Researcher: The target is the zinc- or iron-chelating domain-containing protein from Aliiroseovarius: MTSPPDPQDMSALVADCAACAGLCCVAPGFDAGDDFAFDKRALAPCRHLGDDNLCRIHETLEDQGFPGCARFDCKGAGPYVMTHIFPRKRWRKDRETLEAIAEAYRRMRAICDMIELFRAAERLPLSPAQETARRDMLDRLLPRPAWTADTLAQAEQGGILSDARAVLSGFRDAATRHQVLRPPCPEHRLS

The starting minibinder is: SELAFLSLYINLMEIFDDKIADKMFEILRSHRPSEETIEKIIEVAKKYPNDPEKVLKKIKKILK

Modelled complex:
């Protein structure tokens, strides 16, 4: 508990509310309705966010009218931003700091979503070339040394998400072959 | 499951341009639909490949 984890550690897929400074309760906005009991503007701290950066109602979210929060999973984006990108910053300090952290959070959310898809693709019957492309893209998405605010911005502007999408599109035939490996069809069970 | 979302994303990118596919995917991912719902949405997208606004309306209706 004394050192930050390796930036390539699987923490990108684990929501660690103690490490994330409550970013999920600050950065996104939401509208009152079936999923949220009241309106919240982006960058406005939720009224239920405590000084300890934890949601005061986390254990009763659905009962309190926040099933949208109960379903939410940042997939490690918050902890990554606060551990590796802004390790000594606090979003409460000033508006400029909040905006910088929130922007990195937005970018890192997109990165974490892609990482999840590329890890899921391991289960596809990929060719050796496709498996190499999958691993190479994962290394770009979760680099060593860790993202900085600037390198993350540059990667987004340079089209890293478009590049990731192109690699995933190339797995279409492997996704079809995965269907061939399914359990026997219902006709075998009926005969 | 993550494989169902992967299949969804691949299908949307085949049918629509990247910006439209990303918009549809983000909406669907935030709602965490069942695999059955994901399959239904793929079929809607295949049925109306030239009308992304109609597909978006149907997605929102299915999620409600």
């Amino acid at each position: 508990m004394t050192s930050p984890p390796d930036p390539q550690d699987m923490s990108a897929l684990v929501a660690d509310c103690a490490a994330c400074a409550g970013l999920c309760c600050v950065a996104p906005g939401f509208d009152a309705g079936d999923d949220f009991a009241f309106d919240k503007r982006a960058l406005a701290p939720c009224r239920h966010l405590g000084d300890d950066n934890l949601c005061r109602i986390h254990e009763t979210l659905e009962d309190q009218g926040f099933p949208g929060c109960a379903r939410f999973d940042c997939k490690g984006a918050g902890p990554y931003v606060m551990t590796h990108i802004f390790p000594r910053k606090r979003w409460r300090k000033d508006r400029e700091t909040l905006e910088a952290i929130a922007e990195a959070y937005r970018r890192m959310r997109a990165i974490c979503d892609m990482i999840e898809l590329f890890r899921a693709a391991e289960r596809l019957p990929l060719s050796p070339a496709q498996e190499t492309a999958r691993r190479d893209m994962l290394d770009r998405l979760l680099p060593r040394p860790a993202w900085t605010a600037d390198t993350l911005a540059q990667a987004e502007q340079g089209g890293i998400l478009s590049d990731a999408r192109a690699v995933l599109s190339g797995f279409r035939d492997a996704a079809t072959r995965h269907q061939v490996l399914r359990p026997p069809c219902p006709e075998h069970r009926l005969s | 499951s993550e494989l169902a979302f992967l299949s969804l994303y691949i299908n949307l990118m085949e049918i629509f341009d990247d910006k439209i596919a990303d918009k549809m995917f983000e909406i669907l991912r935030s709602h965490r639909p069942s695999e059955e719902t994901i399959e239904k949405i793929i079929e809607v997208a295949k049925k109306y490949p030239n009308d992304p606004e109609k597909v978006l309306k149907k997605i929102k209706k299915i999620l409600k």

Modeller: Every structure and binding outcome here comes from computation, not measurement.

Researcher: Does the binder bind the target better with M13I?

Modeller: Yes, it is predicted to bind far better, and this mutant becomes the parent sequence for further edits. In the binder's first helix, M13 lies against target R165 and S169, while isoleucine touches only R165. Elsewhere, binder Y9 gains a hydrogen bond to target R165, binder I10 meets target L168, and binder E26 forms a salt bridge with target R109. The shorter side chain may let the surfaces settle together.

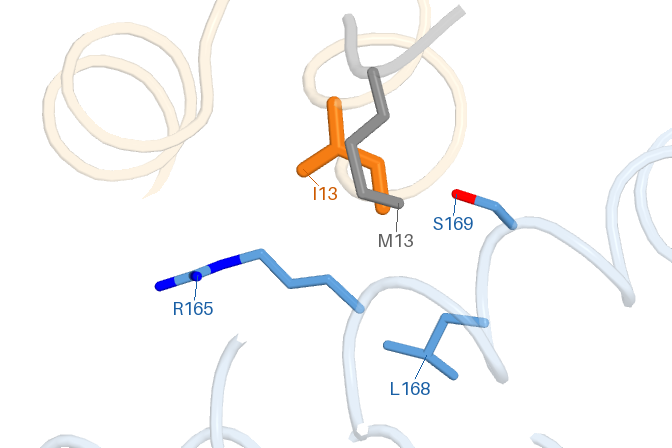
M13I beside target R165, L168 and S169, with the old side chain gray, the new one orange and target residues blue. The close-ups each come from a single predicted structure, whose polar contacts are dashed; a bond that most other predictions lack is treated as absent in the text.

Researcher: Is the mutant with L3F and E14D expected to keep, gain or lose binding?

Modeller: It is likely to lose binding. In the first helix, binder L3 touches target A120, R123, L124 and H178, but phenylalanine keeps only R123 and H178. Aspartate preserves binder E14's salt bridge to target R172. The lost nonpolar packing may be responsible, though the two edits cannot be separated.

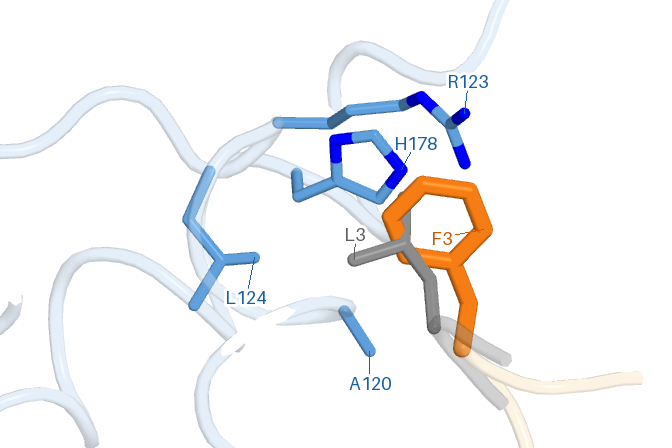
L3F beside target A120, R123, L124 and H178.

Researcher: Would one anticipate weaker binding with Y9Q and E14V?

Modeller: Yes, far weaker binding is anticipated. Binder Y9, in the first helix, rests against target M114, L117, R165 and L168 and hydrogen-bonds to R165. Glutamine retains only L117. Valine at binder position 14 touches target S169 and R172 but cannot form the salt bridge. Either loss could matter.

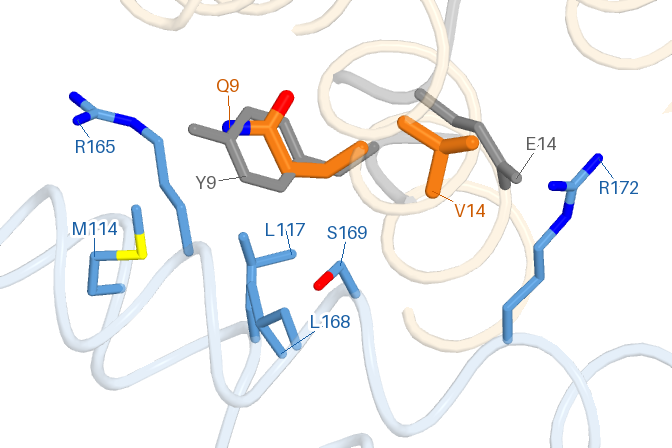
Y9Q and E14V beside target M114, L117, R165, L168, S169 and R172.

Researcher: Tell me what L6W with R29L does to affinity.

Modeller: It lowers predicted affinity sharply. Binder L6, in the first helix, nestles among target L117, A120, A121 and L124, while binder R29, in the second, forms salt bridges with target D113 and E116. The mutant cannot be placed reliably on the target, so its contacts are unknown. Tryptophan may be too bulky, and leucine has no charge to pair with those acids.

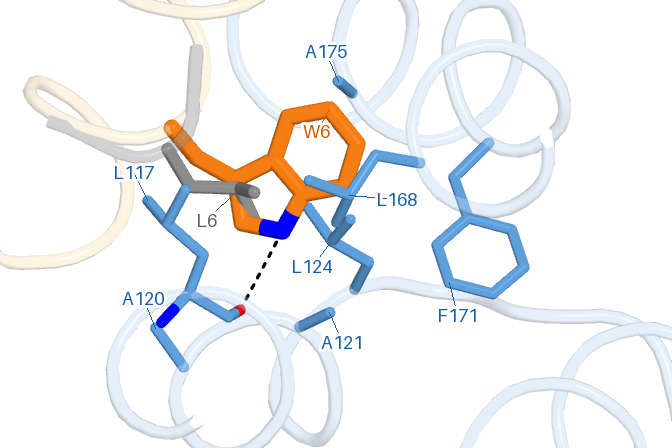
L6W with target residues including L117, A120, A121 and L124.

Researcher: Would E14K bind any differently from the parent sequence?

Modeller: Yes, far more weakly, by prediction. Binder residue 14 still touches target R172, but a salt bridge gives way to two neighbouring positive charges. Repulsion probably adds to the cost of the lost pairing.

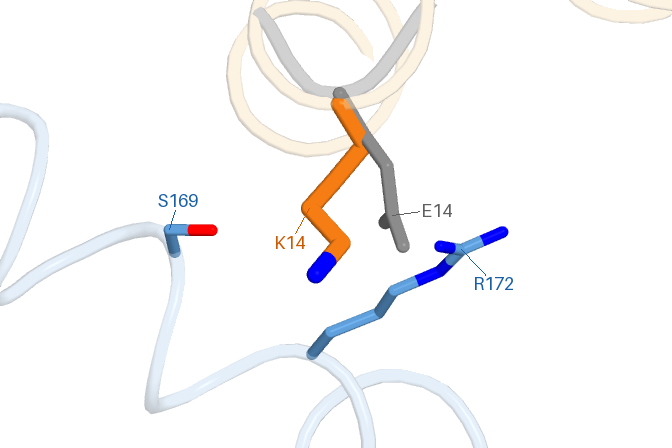
E14K beside target S169 and R172.

Researcher: Does the binder bind better with L6A?

Modeller: No, predicted binding is far worse. Alanine only grazes target L117 and A120 and loses A121 and L124. A methyl group seems too small to cover this hydrophobic patch.

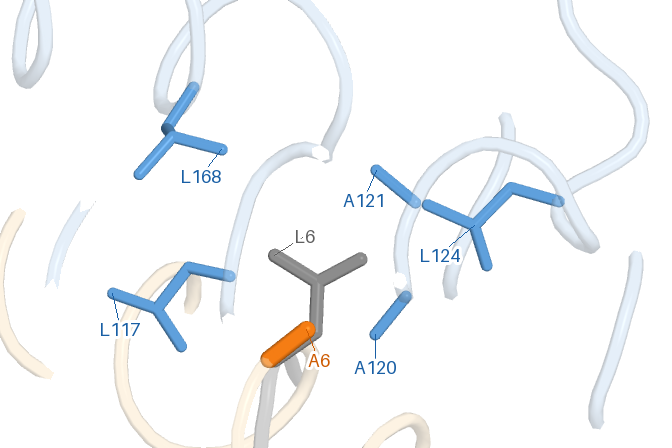
L6A beside target L117, A120, A121, L124 and L168.

Researcher: Should I expect D18Q with R29K to keep, gain or lose binding?

Modeller: Expect it to lose binding. Both edits lie in the binder's second helix. Glutamine still touches target R165 but gives up aspartate's salt bridge. Lysine keeps the bridge to target D113, loses the one to E116 and sits near the target's positive K75. Both changes plausibly worsen the charge match.

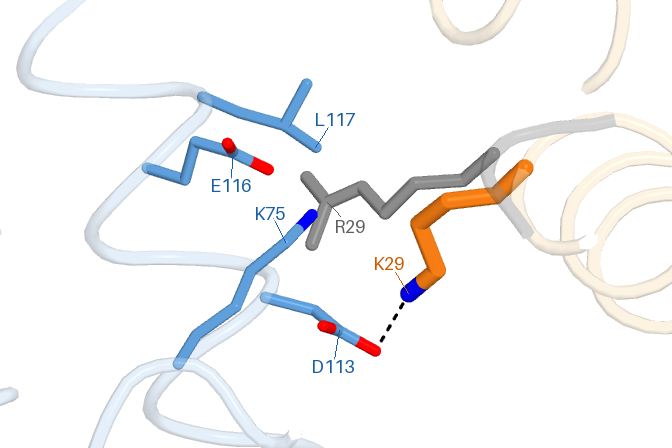
R29K beside target K75, D113, E116 and L117.

Researcher: Would one anticipate the mutant with S7Y and F25Y to bind less well?

Modeller: No, one would anticipate better binding, and both edits join M13I in the parent sequence. Binder S7, in the first helix, scarcely reaches target Q179, whereas tyrosine lies across A175, T176 and Q179. In the second helix, binder F25 rests on target L117, but tyrosine only brushes E116 and L117. The added surface at position 7 is a plausible cause, although neither edit appears alone.

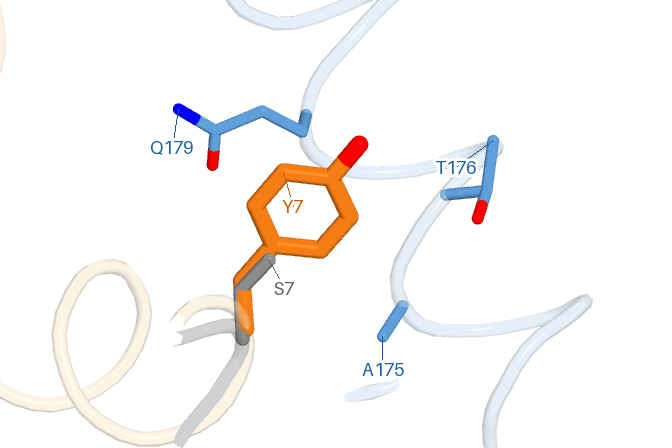
S7Y beside target A175, T176 and Q179.

Researcher: Tell me what E14A with R32F does to affinity.

Modeller: It lowers computed affinity. In this parent sequence, binder E14 touches target R172 without a salt bridge, as does alanine. Binder R32, in a loop, skims target R71 and D73, while phenylalanine settles against R71. Elsewhere, binder N11 gains a hydrogen bond to target R172, but binder E26 and E39 lose their links to target R109 and Q179, respectively. The cost may therefore be indirect.

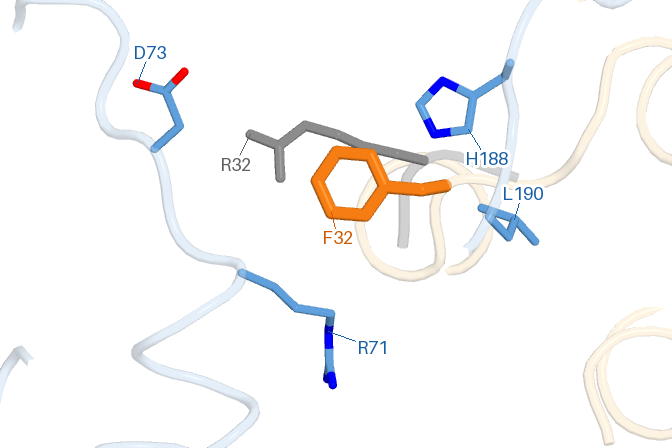
R32F beside target R71, D73, H188 and L190.

Researcher: Would I20T with L28V leave binding any different?

Modeller: No, it is predicted to be essentially the same, and neither edit is kept. These positions in the binder's second helix make no lasting contact with the target before or after.

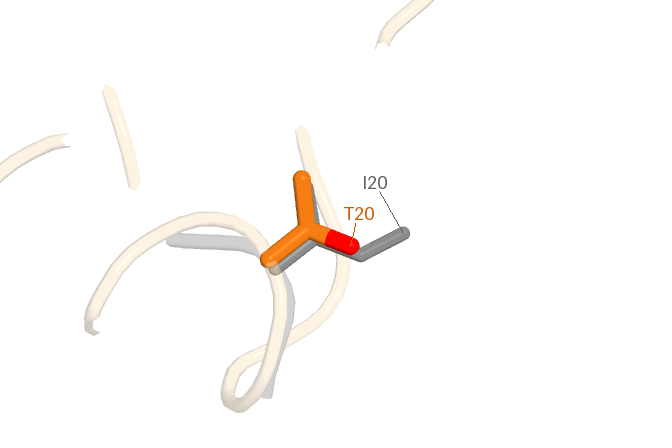
I20T, with no target residue near enough to draw.

Researcher: Does the binder bind better with I13E?

Modeller: No, modelled binding is worse. Glutamate trades isoleucine's packing against target R165 for a salt bridge with it, while binder Y9 loses its packing against target M114 and R165. The new charge pair apparently fails to repay that disturbance.

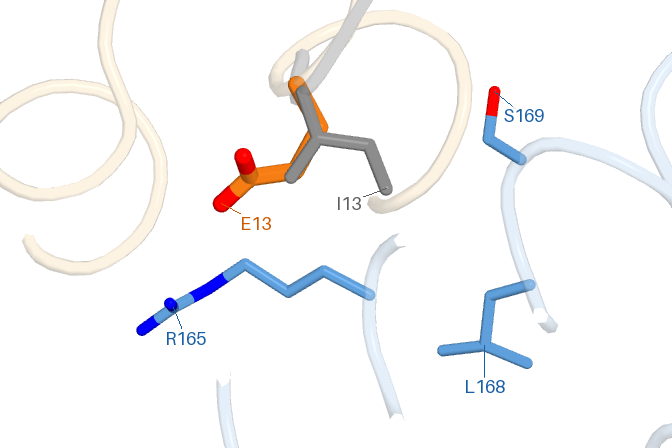
I13E beside target R165, L168 and S169.

Researcher: Is Y9S with H31Y expected to keep, gain or lose binding?

Modeller: It is expected to lose a great deal. Serine keeps only target L117, giving up M114, L168 and R165, hydrogen bond included. In the binder's second helix, tyrosine preserves H31's packing and hydrogen bond with target R71 and adds a hydrogen bond to target D35. That suggests, without proving, that the damage comes from position 9.

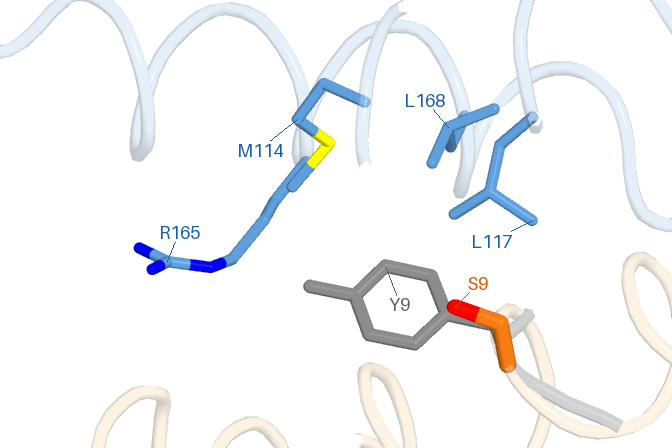
Y9S beside target M114, L117, R165 and L168.

Researcher: Would one anticipate weaker binding with L28V alone?

Modeller: No, comparable binding is anticipated, and the parent sequence stays. Neither leucine nor valine here engages the target consistently.

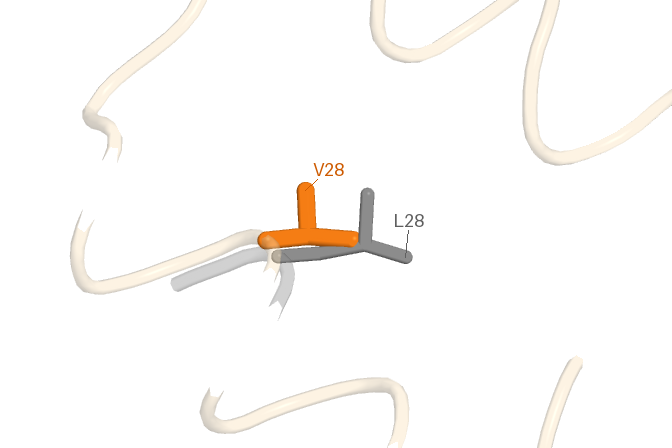
L28V, with no target residue near enough to draw.

Researcher: Tell me what L3P does to affinity.

Modeller: It leaves predicted affinity about unchanged and is not kept. Proline holds on to target R123 and H178 but loses A120 and L124. Proline is often tolerated in a helix's first turn. Since L3F loses the same contacts, their loss alone probably does not explain that earlier mutant.

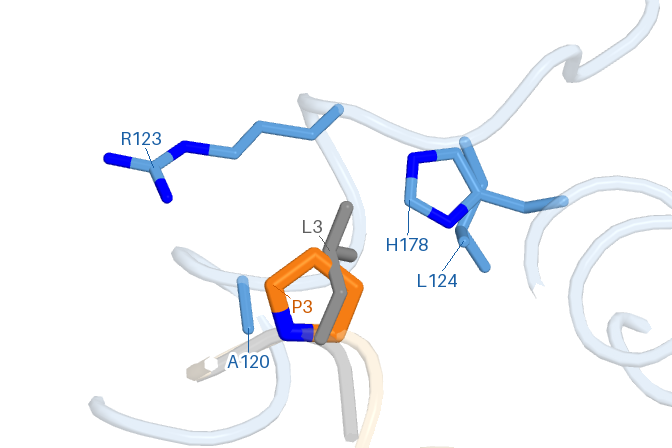
L3P beside target A120, R123, L124 and H178.

Researcher: Would H31L with R32G bind any differently?

Modeller: Yes, it is predicted to bind more weakly. Leucine loses histidine's hydrogen bond to target R71 and hardly reaches that residue. Glycine drops arginine's faint contacts with target R71 and D73 and may loosen the loop. A new backbone hydrogen bond between binder S30 and target R71 seems not to compensate.

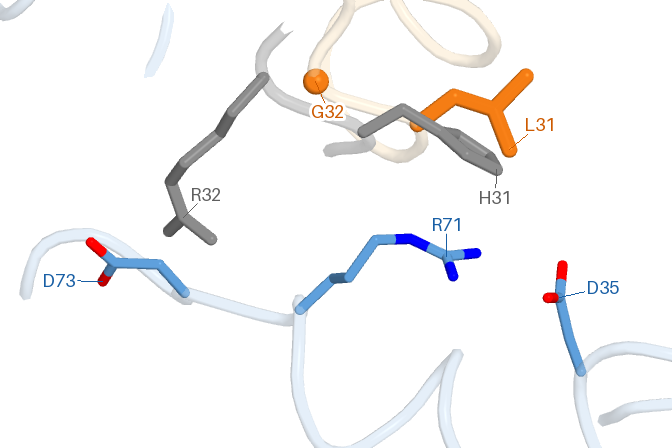
H31L and R32G beside target D35, R71 and D73.

Researcher: Does the binder bind better with L6I?

Modeller: No, predicted binding is about the same, so leucine stays. Isoleucine keeps target A121 and L124 and exchanges L117 for A120. A hydrophobic side chain of equal size appears to serve equally well.

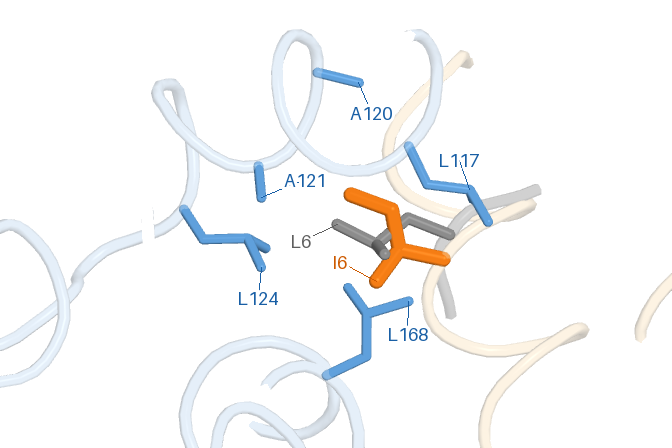
L6I beside target L117, A120, A121, L124 and L168.

Researcher: Should L6M with Y9F keep, gain or lose binding?

Modeller: A large loss is expected. Methionine keeps target A121 and L124 but swaps L117 for L168. Phenylalanine retains tyrosine's packing partners but lacks the hydroxyl that hydrogen-bonds to target R165. That bond may be important, or flexible methionine may fit poorly.

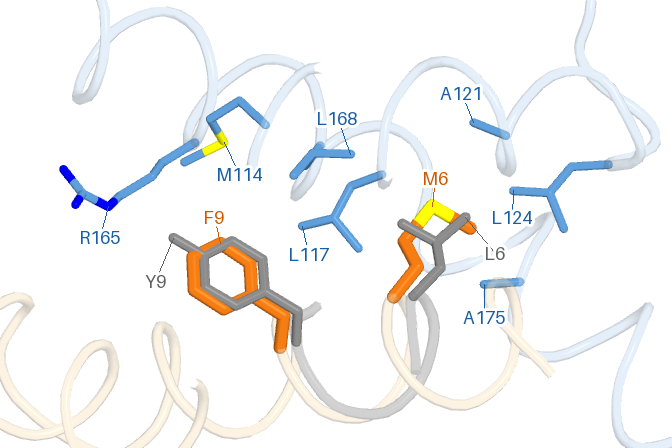
L6M and Y9F with target residues including M114, L117, A121, L124, R165 and L168.

Researcher: Would one anticipate I13M to bind less well than the parent sequence?

Modeller: Yes, weaker binding is anticipated. Methionine touches target L168 as well as R165, so the contacts do not explain the decline. The reversal does agree with the first mutant in favoring isoleucine.

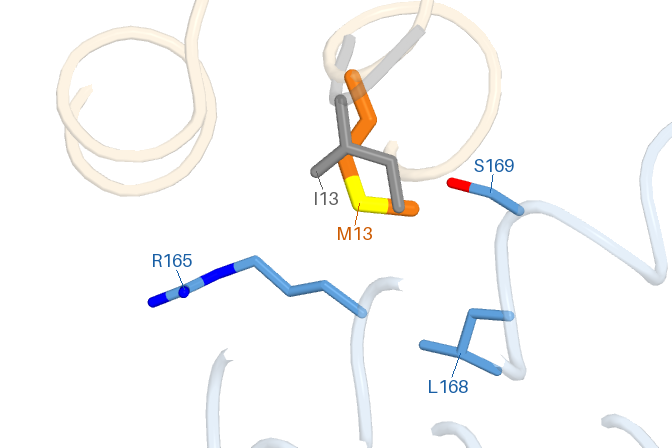
I13M beside target R165, L168 and S169.

Researcher: Which design is best overall?

Modeller: The one carrying S7Y, M13I and F25Y, which has a confidently modelled interface and is predicted to bind far better than the start: SELAFLYLYINLIEIFDDKIADKMYEILRSHRPSEETIEKIIEVAKKYPNDPEKVLKKIKKILK

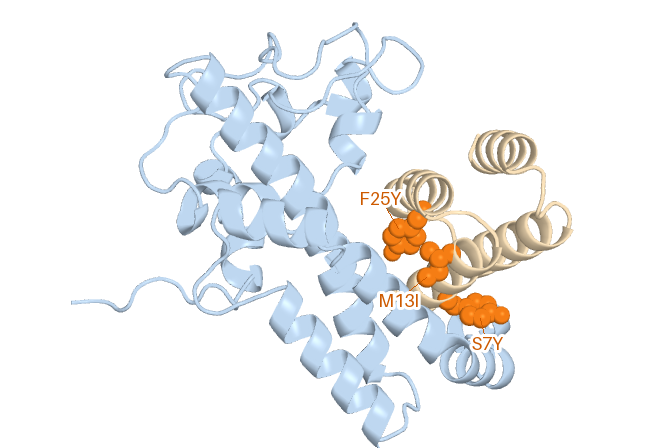
The final complex, with the target pale blue, the binder pale orange and side chains that differ from the start as orange spheres.

Researcher: What does this target want from a binder?

Modeller: The predictions favor a first helix that lays well-fitted nonpolar and aromatic side chains against the target's helices. That means leucine or isoleucine at binder position 6, by target A121 and L124; tyrosine at 9, covering target M114, L117 and L168 and hydrogen-bonding to R165; and isoleucine at 13, against target R165. Tyrosine at binder position 7, reaching target A175, T176 and Q179, is favored at least alongside F25Y.

Around this core, the favored design sets binder E14 by target R172, binder D18 and D22 by target R165, binder E26 by target R109, binder R29 by target E116, and binder H31 by target R71. Binder positions 3, 20 and 28 tolerate some change. The predictions argue against alanine at binder position 6, methionine or glutamate at 13, and lysine at 14. With less certainty, because the edits come in pairs, they also disfavor tryptophan at 6, replacing Y9, and removing the surrounding salt bridges and hydrogen bonds.